Client: The target is a DUF4440 domain-containing protein from Gammaproteobacteria: MDILIEQEVALHQPDVRHNKQEVARLVHPSFREVGKSGRSFDFDTIMEMMAEEKTSLGHIHSQDFEIIPLEPSTHLLLYRTAWIDKLGTKAHFTKRSSIWSFNGENWQLKYHQGTPCEEFELVT

The starting binder is a nanobody: QVQLQESGGGLVQAGGSLRLSCAVSGITSPPSLWYWYRQAPGKQRELVAIITKDGEALYADSAKGRFTISRDNTKNTVYLQMDNLKPEDTAVYYCNAYVSRRSYWGQGTQVTVSS

The two are predicted to dock like this:
Amino acid sequence: MDILIEQEVALHQPDVRHNKQEVARLVHPSFREVGKSGRSFDFDTIMEMMAEEKTSLGHIHSQDFEIIPLEPSTHLLLYRTAWIDKLGTKAHFTKRSSIWSFNGENWQLKYHQGTPCEEFELVT
Amino acid sequence: QVQLQESGGGLVQAGGSLRLSCAVSGITSPPSLWYWYRQAPGKQRELVAIITKDGEALYADSAKGRFTISRDNTKNTVYLQMDNLKPEDTAVYYCNAYVSRRSYWGQGTQVTVSS
């Protein structure tokens, strides 16, 4: 598995999201995100939101990862997700884009955006 | 099947040099990206260098000025020239290639730098 894909998936996990040190290691201080409502989020906002997130009984399924190098230090990561609740119901099908930047030591997430999309078949 | 094979690792005294090679087979197009990563015992895998298919190179801070990544497109091989080696460069070095939307890893080659 590619290291950027591992780090992207790690940021979906509740134990990582509740860990401020891990989020600060994986996310660049200049981070920006646009949510499905069109609202913009920055590093400080997502740090507060993740720290206060309530535990959920569902999880994010991710697939169809593609890495597109924009520059040697900057990679675009494309993939698709769906939410799977505790009953196995699938919802919130989303195409996602992330920009990862190498800071000389580590790769950090610099941008994220998800766009709702039509349902797709989940692969195992 | 795409396969990557690293070679050139070994034991060297501090201040010495090694040249790592990684040959790829089973490809129909050149990798769009080549990486060298390394992993020391008990540490996370870290990037050492990147080279694009156009020959642009990037180095981690720990490698700048000492290591040189290069590629030979006729042999589908990437190289890492490591000069002025230090004990902290001791690690397993992994070749990683991105080809046709897939990431492939070699098995790694051990580099040990004695003081």
């Amino acid at each position: 598995m590619d290291i950027l894909i591992e780090q992207e998936v790690a940021l979906h996990q509740p134990d990582v999201r509740h860990n401020k040190q891990e989020v600060a290691r994986l996310v660049h201080p200049s981070f920006r995100e646009v949510g499905k409502s069109g609202r913009s989020f920055d590093f400080d906002t997502i740090m507060e939101m993740m720290a206060e997130e309530k535990t959920s009984l569902g999880h994010i399924h991710s697939q169809d990862f593609e890495i597109i190098p924009l520059e040697p230090s900057t990679h675009l990561l494309l993939y698709r997700t769906a939410w799977i609740d505790k009953l196995g119901t699938k919802a919130h099908f989303t195409k996602r884009s992330s920009i990862w930047s190498f800071n000389g030591e580590n790769w950090q997430l610099k941008y994220h955006q998800g766009t709702p999309c039509e349902e797709f078949e989940l692969v195992t | 099947q795409v396969q990557l094979q690293e070679s050139g690792g070994g034991l060297v005294q501090a201040g010495g040099s090694l040249r790592l090679s990684c040959a790829v087979s089973g490809i129909t197009s050149p990798p769009s990206l080549w990486y060298w990563y390394r992993q020391a015992p008990g540490k996370q895998r870290e990037l050492v260098a990147i080279i694009t298919k156009d020959g642009e190179a990037l180095y981690a801070d720990s490698a700048k000025g000492r290591f040189t990544i290069s590629r030979d497109n006729t042999k589908n091989t990437v190289y890492l020239q490591m000069d002025n080696l230090k004990p902290e460069d001791t690690a397993v070095y992994y070749c990683n290639a991105y080809v046709s939307r897939r990431s492939y890893w070699g098995q790694g080659t051990q580099v040990t730098v004695s003081s």

How does it sit?

Consultant: Every structure and outcome here is computed rather than measured. Numbering is sequential along each chain, with no antibody scheme. The binder's framework lies against target Ile3, Phe102 and Trp107, CDR1 meets target Pro69 and His75, and CDR2 covers target Pro72 and Ser73. CDR3 reaches target Asp2 and the strand carrying Glu66 and Ile67. We call the best design so far the template.

Client: In CDR3, Tyr98 rests against target Ile67 and hydrogen-bonds to its backbone. Is the Tyr98 to Lys variant predicted to bind worse than the template?

Consultant: Yes, far worse. No reliable bound arrangement emerges. A charge probably suits this nonpolar patch poorly.

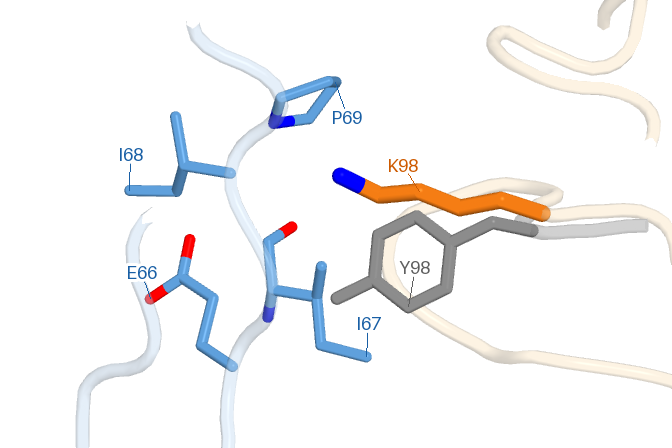
Tyr98 to Lys overlaid on the template's pose, with the old side chain gray, the new orange, and target Glu66 through Pro69 blue. In every panel, a dashed line is a polar contact in that particular model; the text follows the consensus of the predictions, so the two can differ.

Client: Ala57 in CDR2 makes no lasting target contact. Is Ala57 to Ile expected to increase affinity?

Consultant: Yes, an increase is expected, and this becomes the template. Ile57 makes no lasting contact either, so the contacts don't explain the gain.

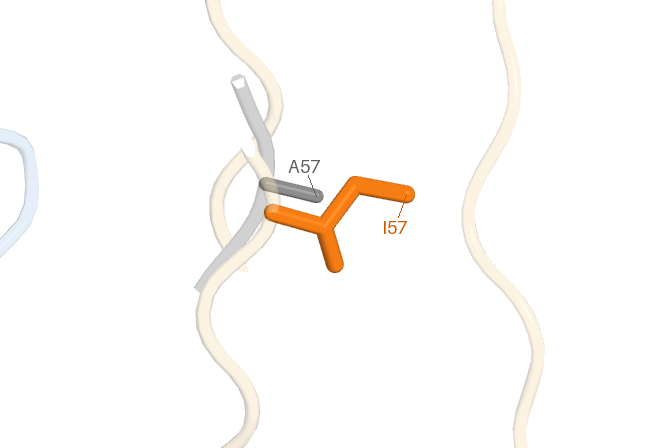
Ala57 to Ile, with no target residue close enough to draw.

Client: Arg101 in CDR3 forms a salt bridge with target Glu66. Is the Arg101 to Phe variant predicted to bind the target worse?

Consultant: Yes, it is worse. Phe101 leans on target Ile68, while binder Tyr98 switches its hydrogen bond to target Asp2. Losing the charge pair is the likely cost.

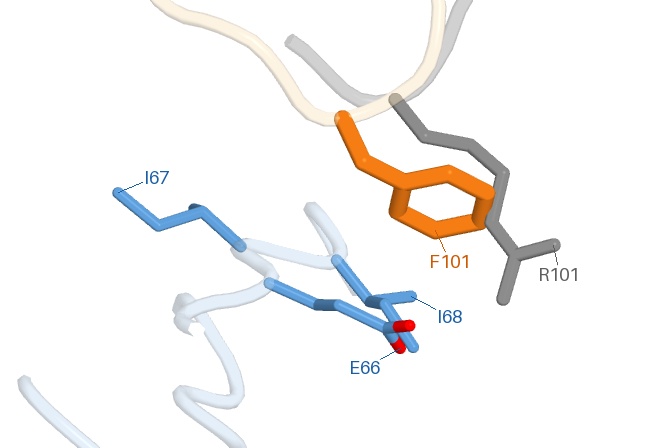
Arg101 to Phe beside target Glu66, Ile67 and Ile68.

Client: Tyr98 to Arg replaces the ring against target Ile67. Is predicted binding up, down or flat?

Consultant: Sharply down. Arg98 still touches that residue but lacks the backbone hydrogen bond. As with lysine, positive charge seems unwelcome.

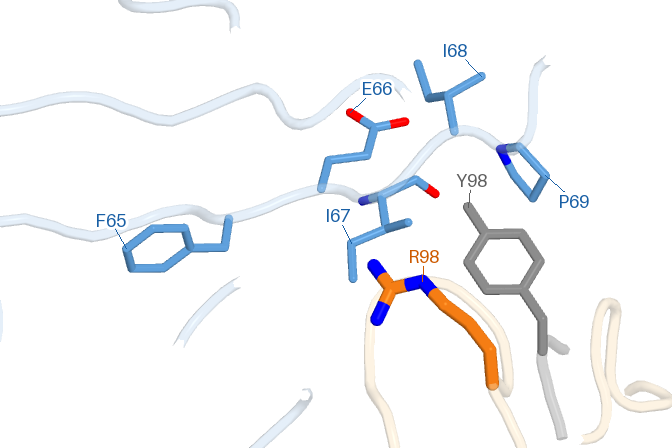
Tyr98 to Arg beside target Phe65 through Pro69.

Client: Ile50 in CDR2 sits against target Trp107. Is the Ile50 to Thr variant modelled as a weaker binder than the template?

Consultant: Yes, weaker. Thr50 loses that contact and only grazes target Pro72, probably being too small and polar to fill the space.

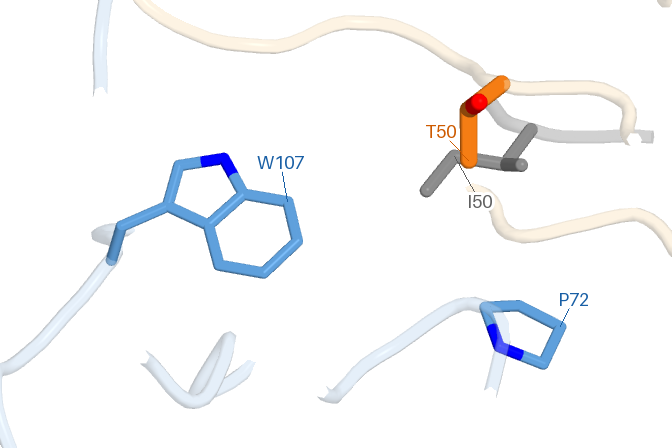
Ile50 to Thr with target Pro72 and Trp107.

Client: Is Arg101 to Tyr, replacing the charged partner of target Glu66, expected to increase affinity?

Consultant: No, a decrease is expected. Tyr101 lies against the glutamate, but contact apparently cannot replace the salt bridge.

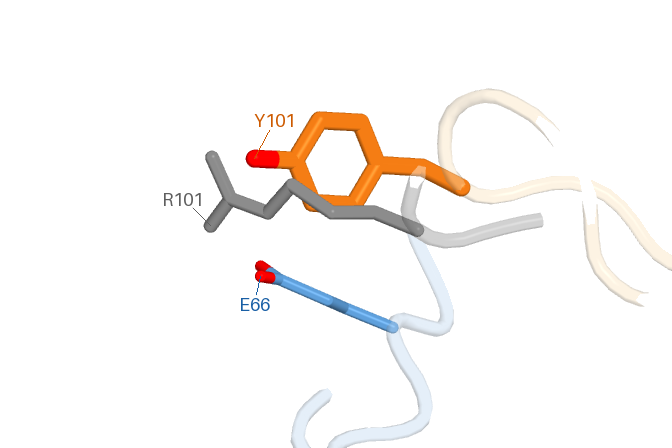
Arg101 to Tyr beside target Glu66.

Client: Leu58 in CDR2 touches target Pro72, Ser73 and Phe102, and binder Tyr98 bonds to target Ile67. With Leu58 to Phe and Tyr98 to Leu, is predicted binding worse?

Consultant: No, it is about equivalent, so the template stays. Phe58 loses target Pro72, while Leu98 meets target Ile67 and Pro69. The tyrosine's hydrogen bond goes, but binder Arg101 gains a backbone bond to target Ile67. The edits could be neutral or could cancel.

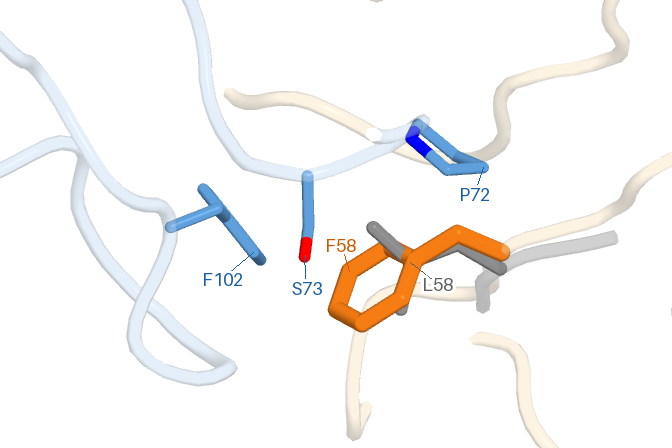
Leu58 to Phe with target Pro72, Ser73 and Phe102.

Client: Ile50 to Val with Arg101 to Leu changes the partners of target Trp107 and Glu66. Is the prediction up, down or flat?

Consultant: Down. Both new side chains merely brush the target, and binder Leu58 and Trp105 lose target Phe102 and Ile3, respectively. Looser packing and the missing salt bridge may both contribute.

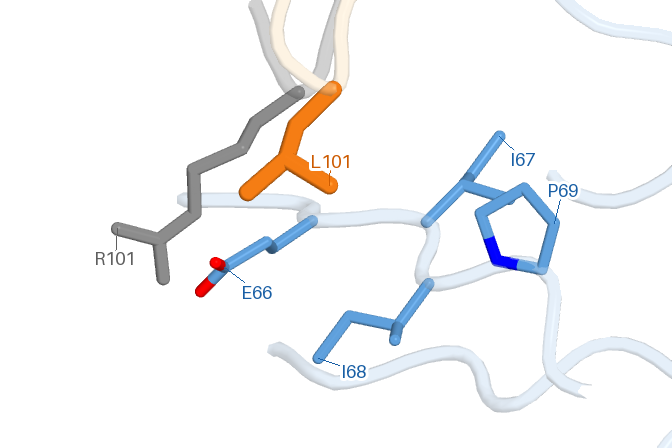
Arg101 to Leu beside target Glu66 through Pro69.

Client: Leu58 to Tyr with Arg101 to Val alters residues facing the target's Pro72 loop and Glu66. Is this variant predicted to bind worse?

Consultant: Yes, far worse, with no dependable placement on the target. Added bulk and lost charge are both plausible causes, inseparable here.

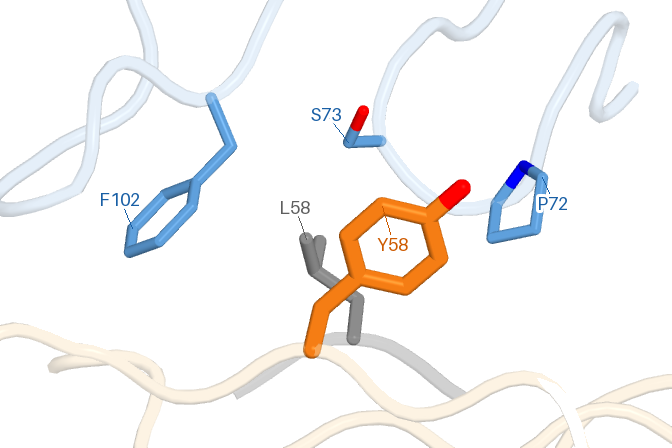
Leu58 to Tyr with target Pro72, Ser73 and Phe102.

Client: Glu56 in CDR2 touches target Pro72 near the like-charged Glu71, and binder Tyr98 contacts target Ile67. Is Glu56 to Phe with Tyr98 to Arg expected to increase affinity?

Consultant: No, a large decrease is expected, and the binding geometry is uncertain. Arg98 is very costly alone, so this says little about Phe56.

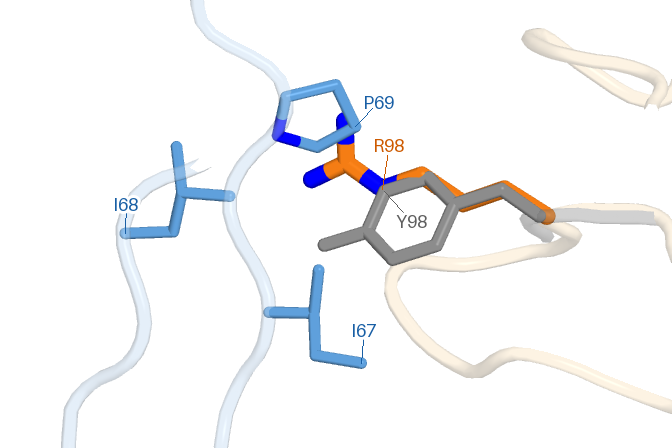
Tyr98 to Arg overlaid on the template's pose, with target Ile67, Ile68 and Pro69.

Client: In CDR2, Thr52 grazes target Pro72, while Leu58 covers target Pro72, Ser73 and Phe102. With Thr52 to Ser and Leu58 to Val, is modelled binding worse?

Consultant: No, it is better, and both edits enter the template. Ser52 still grazes the proline, and Val58 keeps target Ser73 and Phe102. Binder Leu33 gains target Pro72, though binder Trp105 loses target Ile3. Smaller side chains may let the loop settle, but neither edit can take sole credit.

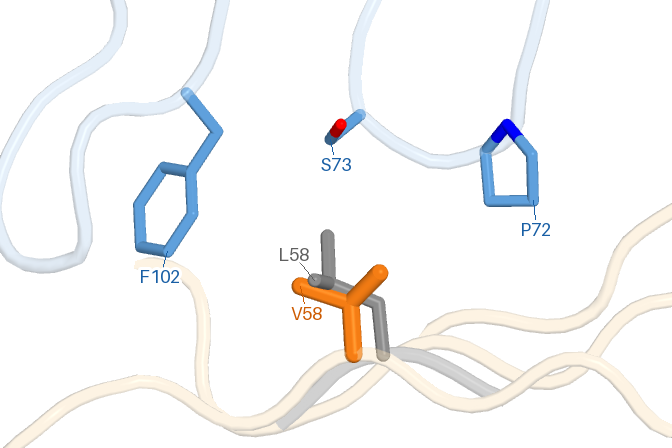
Leu58 to Val with target Pro72, Ser73 and Phe102.

Client: Binder Tyr98 now touches target Ile67 and Pro69, keeping its hydrogen bond. Up, down or flat: predicted binding after Tyr98 to Trp?

Consultant: Down. Trp98 touches both without the hydrogen bond, and its larger ring may fit too awkwardly to compensate.

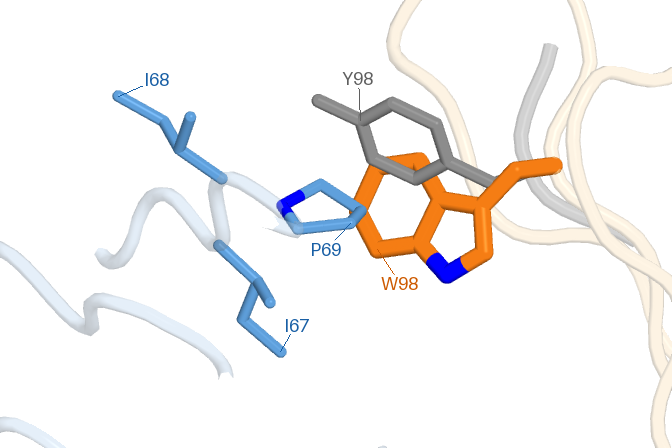
Tyr98 to Trp beside target Ile67, Ile68 and Pro69.

Client: Binder Ile50 now contacts target Pro72 and Trp107. Is the Ile50 to Phe variant predicted to bind worse than the template?

Consultant: Yes, far worse, and no convincing complex emerges. The ring probably overfills the space.

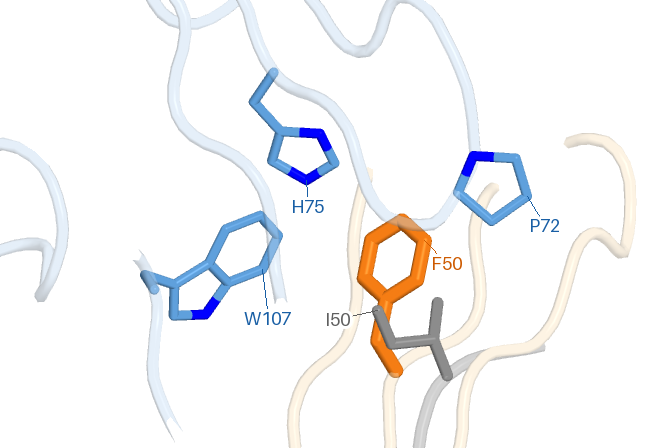
Ile50 to Phe with target Pro72, His75 and Trp107.

Client: Binder Val58 rests on target Ser73 and Phe102. Is Val58 to Tyr expected to increase affinity?

Consultant: No, a large decrease is expected, with no reliable fit. Tyrosine alone is enough here, perhaps because its ring and hydroxyl need too much room.

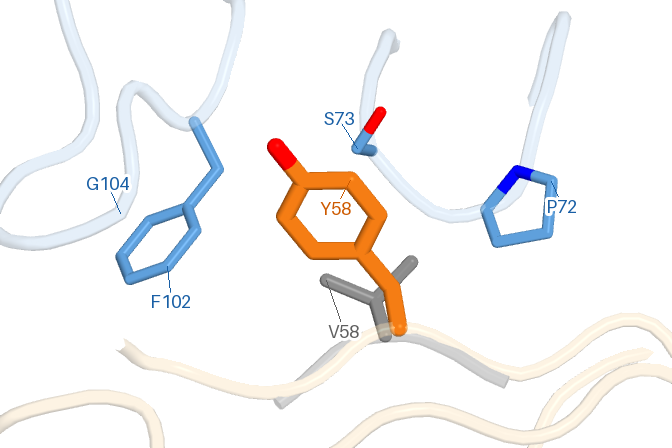
Val58 to Tyr with target Pro72, Ser73, Phe102 and Gly104.

Client: Ser103 in CDR3 lightly contacts target Asp2. Is the Ser103 to Arg variant predicted to bind the target worse?

Consultant: Yes, it is worse. Arg103 forms a salt bridge with that aspartate and touches target Ile67, so the contacts don't explain the loss.

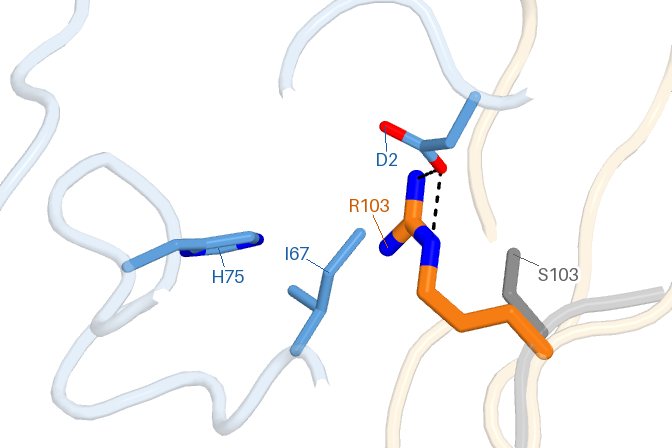
Ser103 to Arg with target Asp2, Ile67 and His75.

Client: Binder Ser52 skims target Pro72. Is computed binding up, down or flat after Ser52 to Ala?

Consultant: Flat, so serine stays. Alanine skims the same proline, suggesting the hydroxyl matters little.

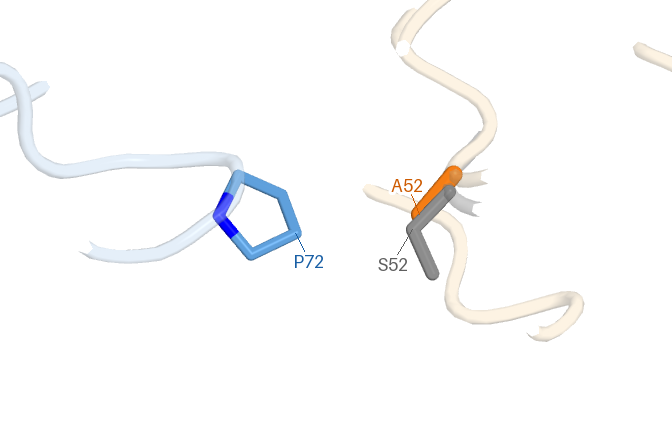
Ser52 to Ala beside target Pro72.

Client: Binder Tyr98 still bonds to target Ile67 and touches Pro69 on that strand. With Tyr98 to Leu alone, is predicted binding worse than the template's?

Consultant: No, it's better, and the edit is kept. Leu98 touches both residues. The tyrosine's hydrogen bond goes, but binder Arg101 gains a backbone bond to target Ile67 and packing against target Glu66, while binder Arg45 reaches target Ile3. A compact nonpolar side chain may let CDR3 approach the strand more closely.

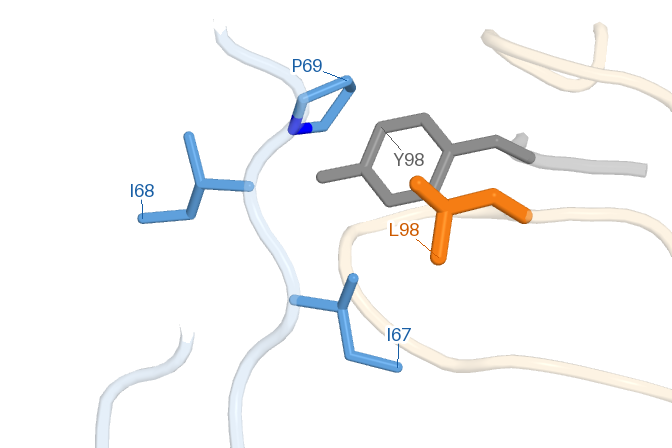
Tyr98 to Leu beside target Ile67, Ile68 and Pro69.

Client: Which design is best overall?

Consultant: The one carrying Thr52 to Ser, Ala57 to Ile, Leu58 to Val and Tyr98 to Leu: QVQLQESGGGLVQAGGSLRLSCAVSGITSPPSLWYWYRQAPGKQRELVAIISKDGEIVYADSAKGRFTISRDNTKNTVYLQMDNLKPEDTAVYYCNALVSRRSYWGQGTQVTVSS

It is predicted to bind far better than the start, with a confidently modelled interface.

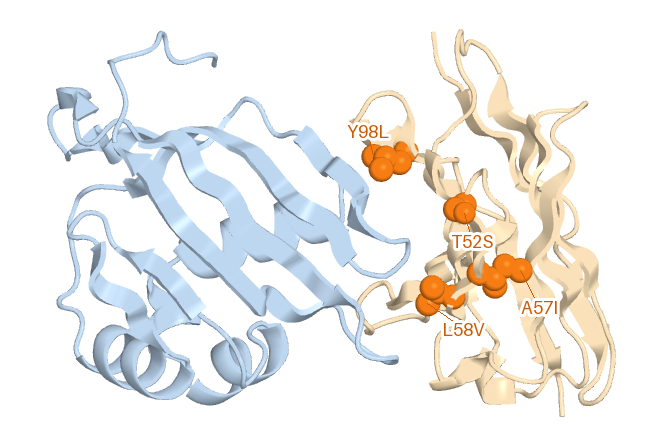
The final complex, target pale blue and binder pale orange, with changed side chains as orange spheres.

Client: What does this target want from a binder?

Consultant: The predictions favor closely sized nonpolar side chains: Leu98 against target Ile67 and Pro69, Ile50 against target Pro72 and Trp107, and Val58 against target Pro72, Ser73 and Phe102. Valine's benefit appears only alongside Ser52, where alanine serves about equally. They also favor Arg101, paired with target Glu66, and Ile57, for unclear reasons.

Binder Tyr37, Leu47 and Ala60 cover target Ile3, Trp107 and Phe102, while binder Tyr35 and Asp61 hydrogen-bond to target His75 and Gly104, though no variant tests these positions.

The predictions argue against positive charge or tryptophan at binder position 98, threonine or phenylalanine at 50, tyrosine at 58, aromatic replacements at 101, and arginine at 103 despite its salt bridge.